Substitutions in a minibinder against a Sporosarcina DUF1722 protein

The target is a DUF1722 domain-containing protein from Sporosarcina, and the sequence used may represent a single domain. The site comprises an N-terminal strand and neighbouring helices, which a 63-residue minibinder meets mainly with its β-strands. All structures and changes in binding described here come from computation, not measurement.

Target sequence: MEKETKIICNQRLILKAAQSVWAANKYFVLACSQQQYRKVREHLRPENVKLVKAYEVLSDVYTAFKEVPSTDLPQITNALYHISGYFKKVLPSAARQELDMLIQVNPKEALRILESYTLHYQVDYLLNCSLWPSKRGNCFNQITALLKDKGKTYPPNTLYWNGNSVIFKQKESNDIF

Starting binder: DDDDEEIEVTIYRLEIGDLKILILIFDDDGKEIFLVLVLDSSGRFRFFKDPDDFREFLRRALQ

Backbone model:
Amino acid sequence: MEKETKIICNQRLILKAAQSVWAANKYFVLACSQQQYRKVREHLRPENVKLVKAYEVLSDVYTAFKEVPSTDLPQITNALYHISGYFKKVLPSAARQELDMLIQVNPKEALRILESYTLHYQVDYLLNCSLWPSKRGNCFNQITALLKDKGKTYPPNTLYWNGNSVIFKQKESNDIF
Amino acid sequence: DDDDEEIEVTIYRLEIGDLKILILIFDDDGKEIFLVLVLDSSGRFRFFKDPDDFREFLRRALQ
Repeated sequence: MEKETKIICNQRLILKAAQSVWAANKYFVLACSQQQYRKVREHLRPENVKLVKAYEVLSDVYTAFKEVPSTDLPQITNALYHISGYFKKVLPSAARQELDMLIQVNPKEALRILESYTLHYQVDYLLNCSLWPSKRGNCFNQITALLKDKGKTYPPNTLYWNGNSVIFKQKESNDIF
Repeated sequence: DDDDEEIEVTIYRLEIGDLKILILIFDDDGKEIFLVLVLDSSGRFRFFKDPDDFREFLRRALQ
């Protein structure tokens, strides 16, 4: 099933969307590759983003997704330690020590517990973090939601798969009015 | 003057087989920029900037 939306927006809105996508996905990227995580962080510094078009910033964020394997999170403990920092002031010292041990011994269980803590303590920044398996698809919604909220929306066009490519079916006139 | 020139963004959301696909096409003063993110059933992301690469990926994935 296909769904098209046309939006008129500007560089500022596109940049905000790119930054929002990064914020939700950076710990997933970190769990896969600290190198890619640092590369995107560097590209997103204010002095760098002003030198390029905002859709190039978004392209850099998406490139980091391409460069990480999703089936074996080889640096997951690094990402889990970063996330655990959000809870250091709300957890008793003994619970913090057990969490640190669990991250080393059983990262899958630590991931489950940290997702539970995120919900319990309502840590907004982490609620839609794509490191949680149930939230990984949310990166698709983040761009469309922000652009639809702030942009000018136009009637959808139809597209389909013709057996060889995705064909964009567009009305002869602009459907913008 | 203001660098807030309007950019048209066309967004397609597709589900084909087990693939979830987000296509973004930016029209920046007549220049089209194609960005495609794919999520498969294993949770792997793929990213394409070249429509031909995306088309070839789909052809192989849907055979």

Each mutant is made from and compared with the template, the best design up to that point.

The sequence containing I7L/F26H is predicted to bind much more loosely and is discarded. In the template, binder Ile7 pairs its backbone with target Cys9 and packs against Gln11, Ile14 and Tyr55, while binder Phe26 covers target Ile14, Tyr55 and Leu58. The mutant cannot be placed reliably. Reshaping one side chain and making its neighbour polar may spoil their shared hydrophobic patch.

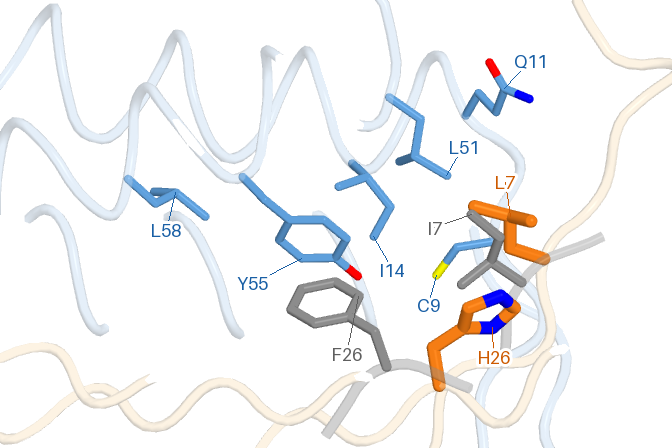
I7L/F26H near target Cys9, Ile14, Tyr55 and Leu58, with old side chains in gray, new ones in orange and target residues in blue. Here and below, any dashes link polar atoms that lie close in one sampled model; a bond that most other predictions lack is treated as absent in the text.

Variant D28I yields a predicted loss of affinity and is dropped. Binder Asp28 forms a salt bridge with target Lys53 and a hydrogen bond with Tyr55. Isoleucine can supply neither, which probably explains the loss, although its position in the complex is uncertain.

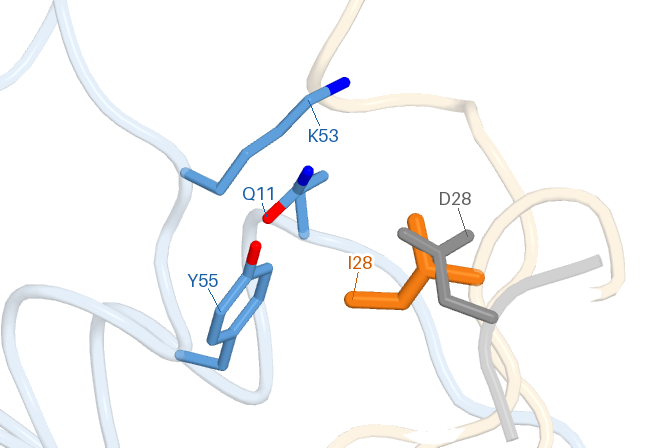
D28I with target Gln11, Lys53 and Tyr55.

The effect of V9D/I11N/F26V is to reduce predicted binding sharply, so the template stands. Binder Val9 and Ile11 pair with the backbone of target Ile7 and Thr5, and Ile11 also rests on Thr144 and Leu147. No dependable complex emerges. Aspartate and asparagine are polar and poor strand formers, and valine is smaller than Phe26, so any of these could contribute.

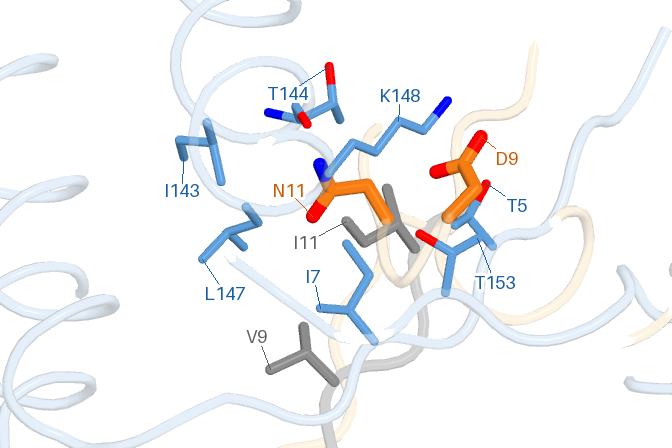
V9D/I11N overlaid on the template pose, with target Thr5, Ile7, Thr144 and Leu147.

With I7R, the binder is expected to be a looser partner, and the substitution is rejected. The mutant's pose is uncertain, but a long, charged side chain plausibly fits poorly where isoleucine packs against target Ile14 and Tyr55.

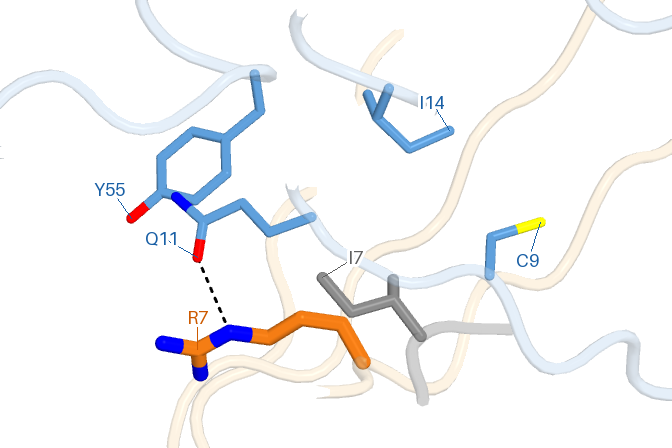
I7R with target Cys9, Gln11, Ile14 and Tyr55.

The sequence containing F26P/V38I is predicted to bind far more loosely and is set aside. Binder Val38 only grazes target Phe140, whereas proline at 26 removes both an aromatic ring and a backbone NH from a strand. Proline is thus the likelier cause, though it is not isolated and the mutant has no reliable pose.

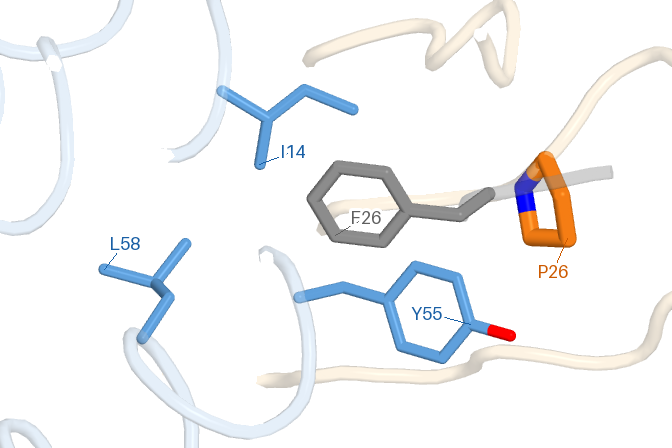
F26P overlaid on the template pose, with target Ile14, Tyr55 and Leu58.

Variant L35H gives a predicted gain in affinity and becomes the template. Binder Leu35 packs against target Leu58 and Ser59. Histidine keeps these contacts, adds packing on Tyr55 and hydrogen-bonds to that residue's backbone, suggesting that the position suits a ring with a polar group. Other contacts shift too, with binder Phe45 gaining target Tyr62 and binder Leu37 losing target Phe65.

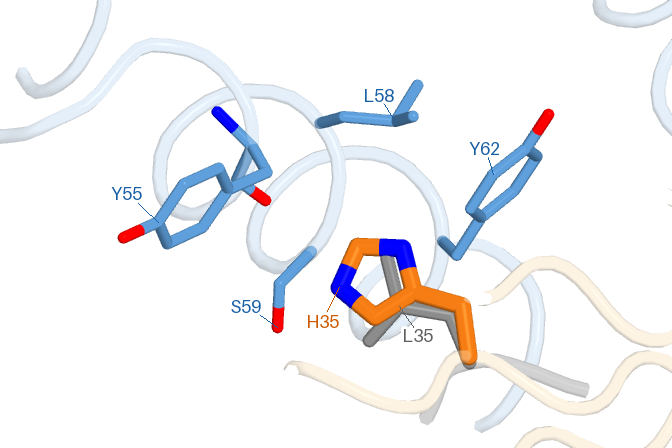
L35H with target Tyr55, Leu58, Ser59 and Tyr62.

L14A reduces predicted binding and is not retained. Binder Leu14 only brushes target Met1, Glu2, Leu159 and Val166, while alanine packs on Leu159. These contacts do not explain the loss.

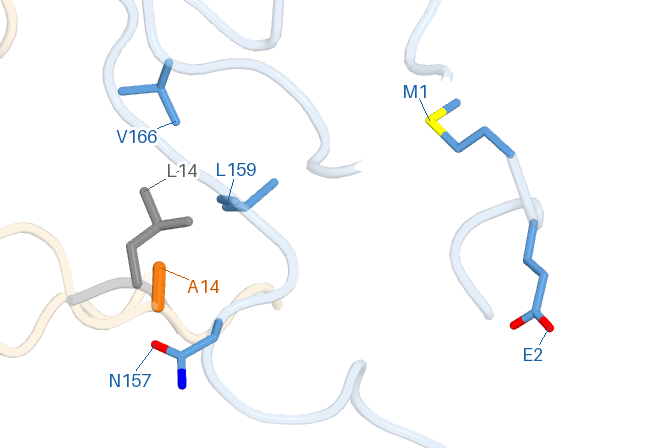
L14A with target Met1, Glu2, Leu159 and Val166.

If T10A/L14A/L58V is introduced, the target is expected to find the binder a looser partner, and the template is kept. Binder position 10 moves from target Glu4 to Lys6, position 58 moves from Trp161 to Val166, and Ala14 again meets Leu159. Since L14A is unfavourable alone, the other substitutions need not be responsible.

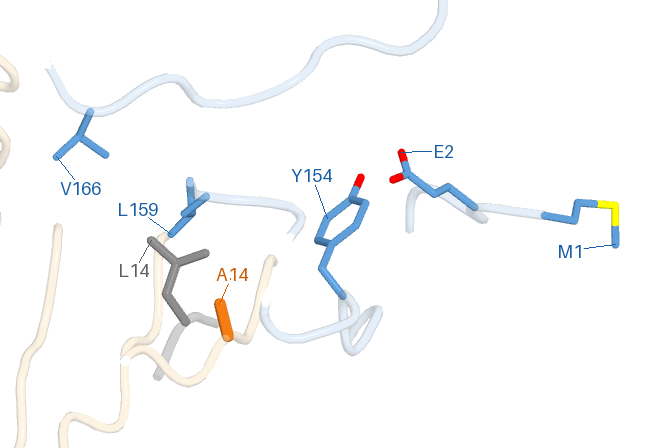
L14A in the combined mutant, with target Met1, Glu2, Tyr154, Leu159 and Val166.

The sequence containing S42L is predicted to bind more loosely and is discarded. Binder Ser42, in a loop, lies just within reach of target Ser70, but leucine finds no lasting partner. The hydrogen bond from binder His35 to target Tyr55 also disappears, so the effect may be indirect.

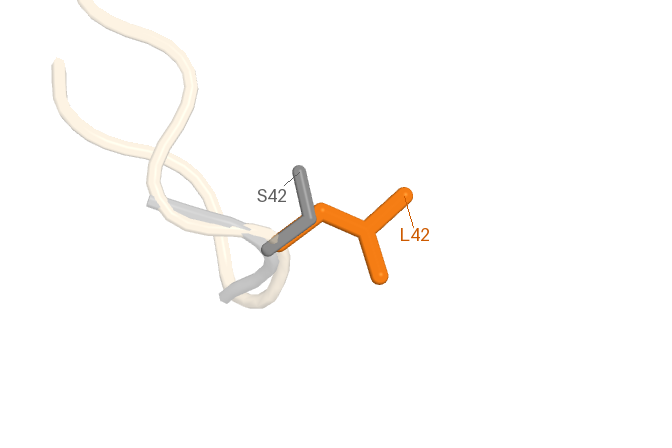
S42L, with no target residue near enough to be drawn.

Variant I33V/R44P shows a large predicted loss of affinity and is dropped. Binder Ile33 packs on target Tyr55, and binder Arg44 has only marginal contact with target Ser70. The mutant's placement is unresolved. Valine may cover the tyrosine less well, and proline may distort the strand leading into binder Phe45.

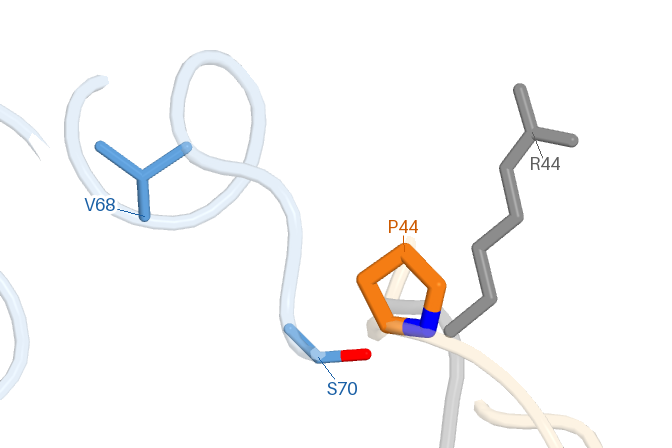
R44P overlaid on the template pose, with target Val68 and Ser70.

The effect of D3L/R13E/L22I is to boost predicted binding, and all three are carried forward. Binder Leu3 keeps the backbone bonds to target Gln11 and Arg12 and adds packing against both. Binder Glu13 stays paired with the backbone of target Lys3, but trades the arginine's hydrogen bond to Asn141 for a salt bridge with Lys148. Binder Ile22, like leucine, rests on target Phe140 and Thr144. The added packing and complementary charge are plausible contributors, though neither is tested alone.

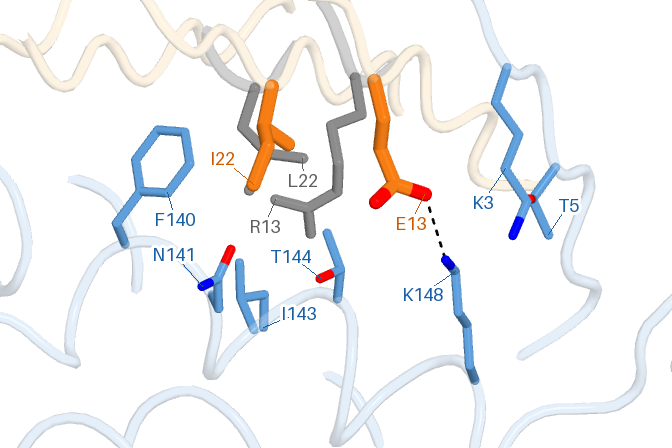
R13E/L22I with target Lys3, Phe140, Asn141, Thr144 and Lys148.

With H35Y, the binder is expected to be a tighter partner, and this mutant becomes the template. Tyrosine preserves the hydrogen bond to the backbone of target Tyr55 and the packing on Tyr55 and Ser59, but gives up Leu58. The larger ring may fit this surface better, although no new contact accounts for the gain.

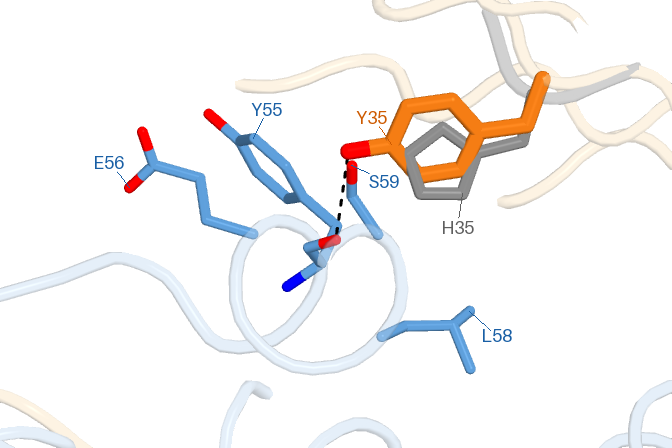
H35Y with target Tyr55, Glu56, Leu58 and Ser59.

The sequence containing Y12K/Y35P/D50S is predicted to bind much more loosely and is rejected. In the template, binder Tyr12 hydrogen-bonds to target Glu4, and binder Asp50 has no persistent target contact. The mutant gives no trustworthy pose. Proline at 35 is the main suspect, since it removes the polar ring and may break the strand, so little can be concluded about lysine at 12.

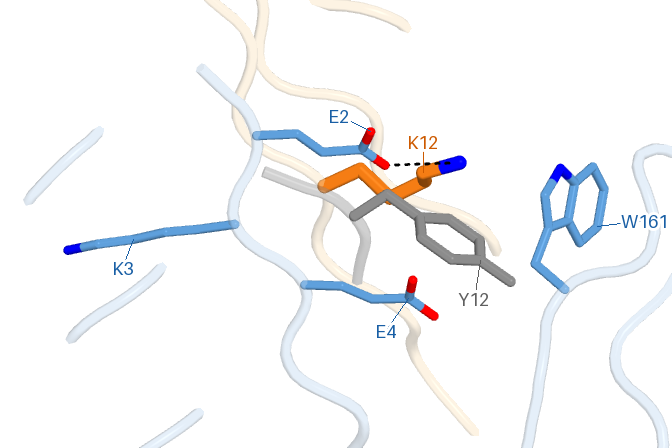
Y12K with target Glu2, Lys3, Glu4 and Trp161.

Variant E5Q/Y12R produces a predicted gain in affinity, and both substitutions enter the template. Binder Gln5 exchanges a salt bridge with target Lys53 for hydrogen bonds to Lys53 and Gln11. Binder Arg12 still packs on target Glu4 and now forms salt bridges with Glu2 and Glu4, a good charge match for this acidic strand face. Binder Thr10 also gains a hydrogen bond to target Lys6. Credit cannot be divided between the substitutions.

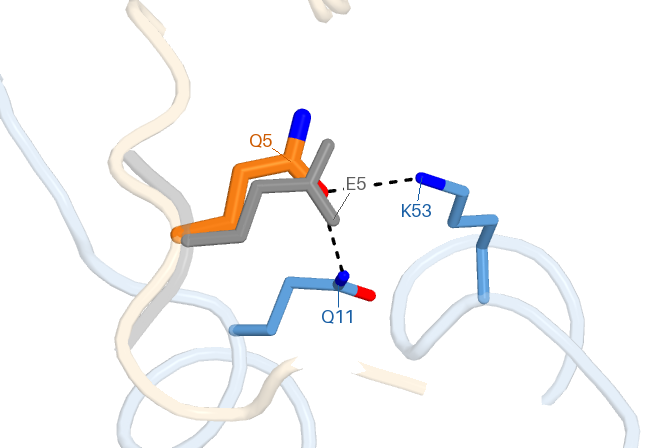
E5Q with target Gln11 and Lys53.

E8M/I11T leaves predicted binding about as it was and is not adopted. Binder Met8 loses the glutamate's hydrogen bond to target Tyr154 but adds packing on Lys6, Leu159 and Trp161. Binder Thr11 keeps its backbone pairing and its contact with target Thr144, while losing Ile7 and Lys148. Gains and losses may cancel, or both changes may be neutral.

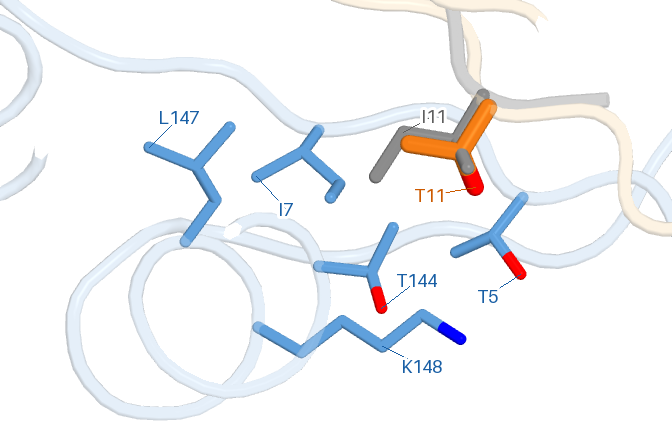
I11T with target Thr5, Ile7, Thr144, Leu147 and Lys148.

If F26T is introduced, the binder is expected to be a looser partner, so phenylalanine stays. Threonine makes no stable target contact where the ring covers target Ile14 and Tyr55, and binder Gln5 loses its side-chain hydrogen bonds. This isolated substitution supports the inference that position 26 needs hydrophobic bulk, consistent with the earlier histidine, valine and proline mutants.

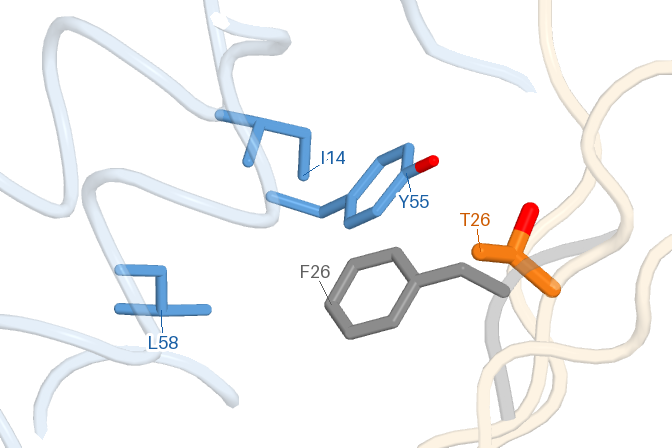
F26T with target Ile14, Tyr55 and Leu58.

The sequence containing D28L/F45W/F47I is predicted to bind far more loosely and is discarded. Binder Leu28 touches target Lys53 and Tyr55 but lacks the aspartate's polar bonds, echoing D28I. Binder Trp45 meets the same target residues as phenylalanine, namely Tyr62, Phe65, Cys139 and Phe140. Binder Ile47 retains target Tyr62 and Lys66 but loses Ser59 and Thr63. Lost polar bonds and reduced helix coverage may both matter, and the tryptophan's effect is unknown.

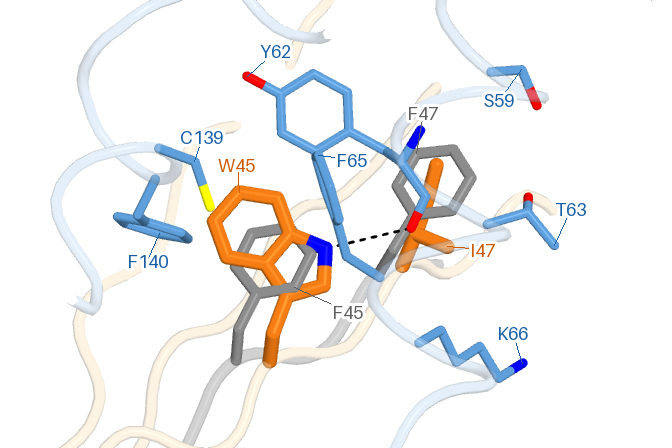
F45W/F47I with target Ser59, Tyr62, Thr63, Phe65, Lys66, Cys139 and Phe140.

Variant I11L has roughly unchanged predicted affinity, and the template is retained. Leucine reproduces the backbone pairing with target Thr5 and the packing on Ile7, Thr144 and Lys148, suggesting that either aliphatic shape fits.

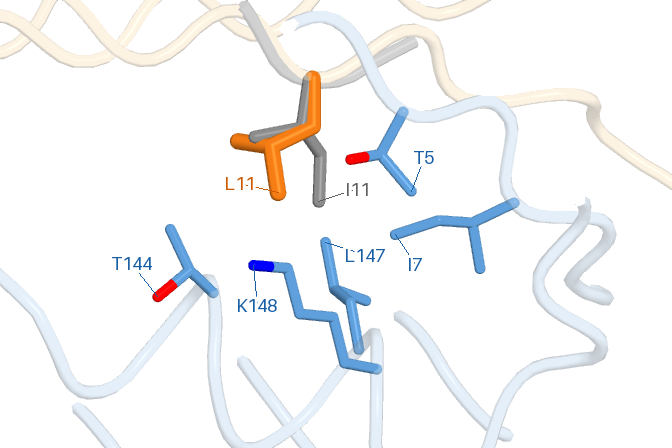
I11L with target Thr5, Ile7, Thr144, Leu147 and Lys148.

The best design overall carries D3L/E5Q/Y12R/R13E/L22I/L35Y. It is predicted to bind far better than the starting binder, and its interface is modelled with confidence.

Final binder: DDLDQEIEVTIRELEIGDLKIIILIFDDDGKEIFYVLVLDSSGRFRFFKDPDDFREFLRRALQ

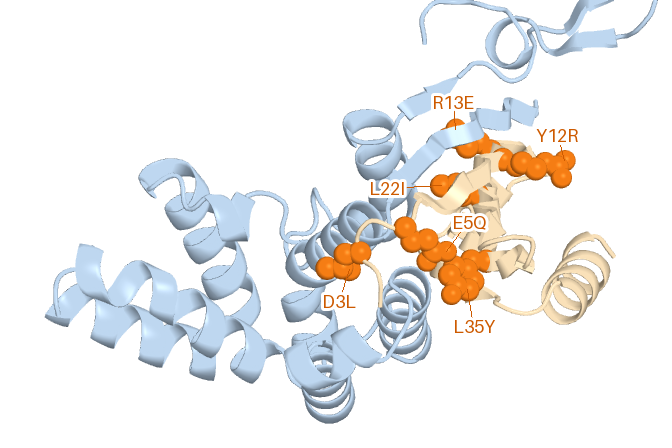
The final complex, with the target in pale blue, the binder in pale orange and side chains that differ from the start as orange spheres.

The predictions favor a binder that pairs with the target's N-terminal strand through positions 7, 9, 11 and 13 and covers the adjacent helices with large side chains. Around target Ile14 and Tyr55, they favor binder Ile7 and Phe26, an aspartate at 28 that also reaches Lys53, and a hydrogen-bonding ring at 35, with tyrosine ahead of histidine and leucine. Binder Ile22, Leu37, Phe45 and Phe47 cover the surface around target Tyr62 and Phe140, though their individual contributions are untested. Position 11 accepts isoleucine or leucine.

At the edges, the favored combinations place binder Arg12 by target Glu2 and Glu4, binder Glu13 by target Lys148, and binder Leu3 and Gln5 by target Gln11. The predictions disfavor arginine at 7, small or polar residues at 26, aliphatic residues at 28, alanine at 14 and leucine at 42. Strand prolines also appear best avoided, as every mutant containing one fares much worse, albeit always alongside other substitutions.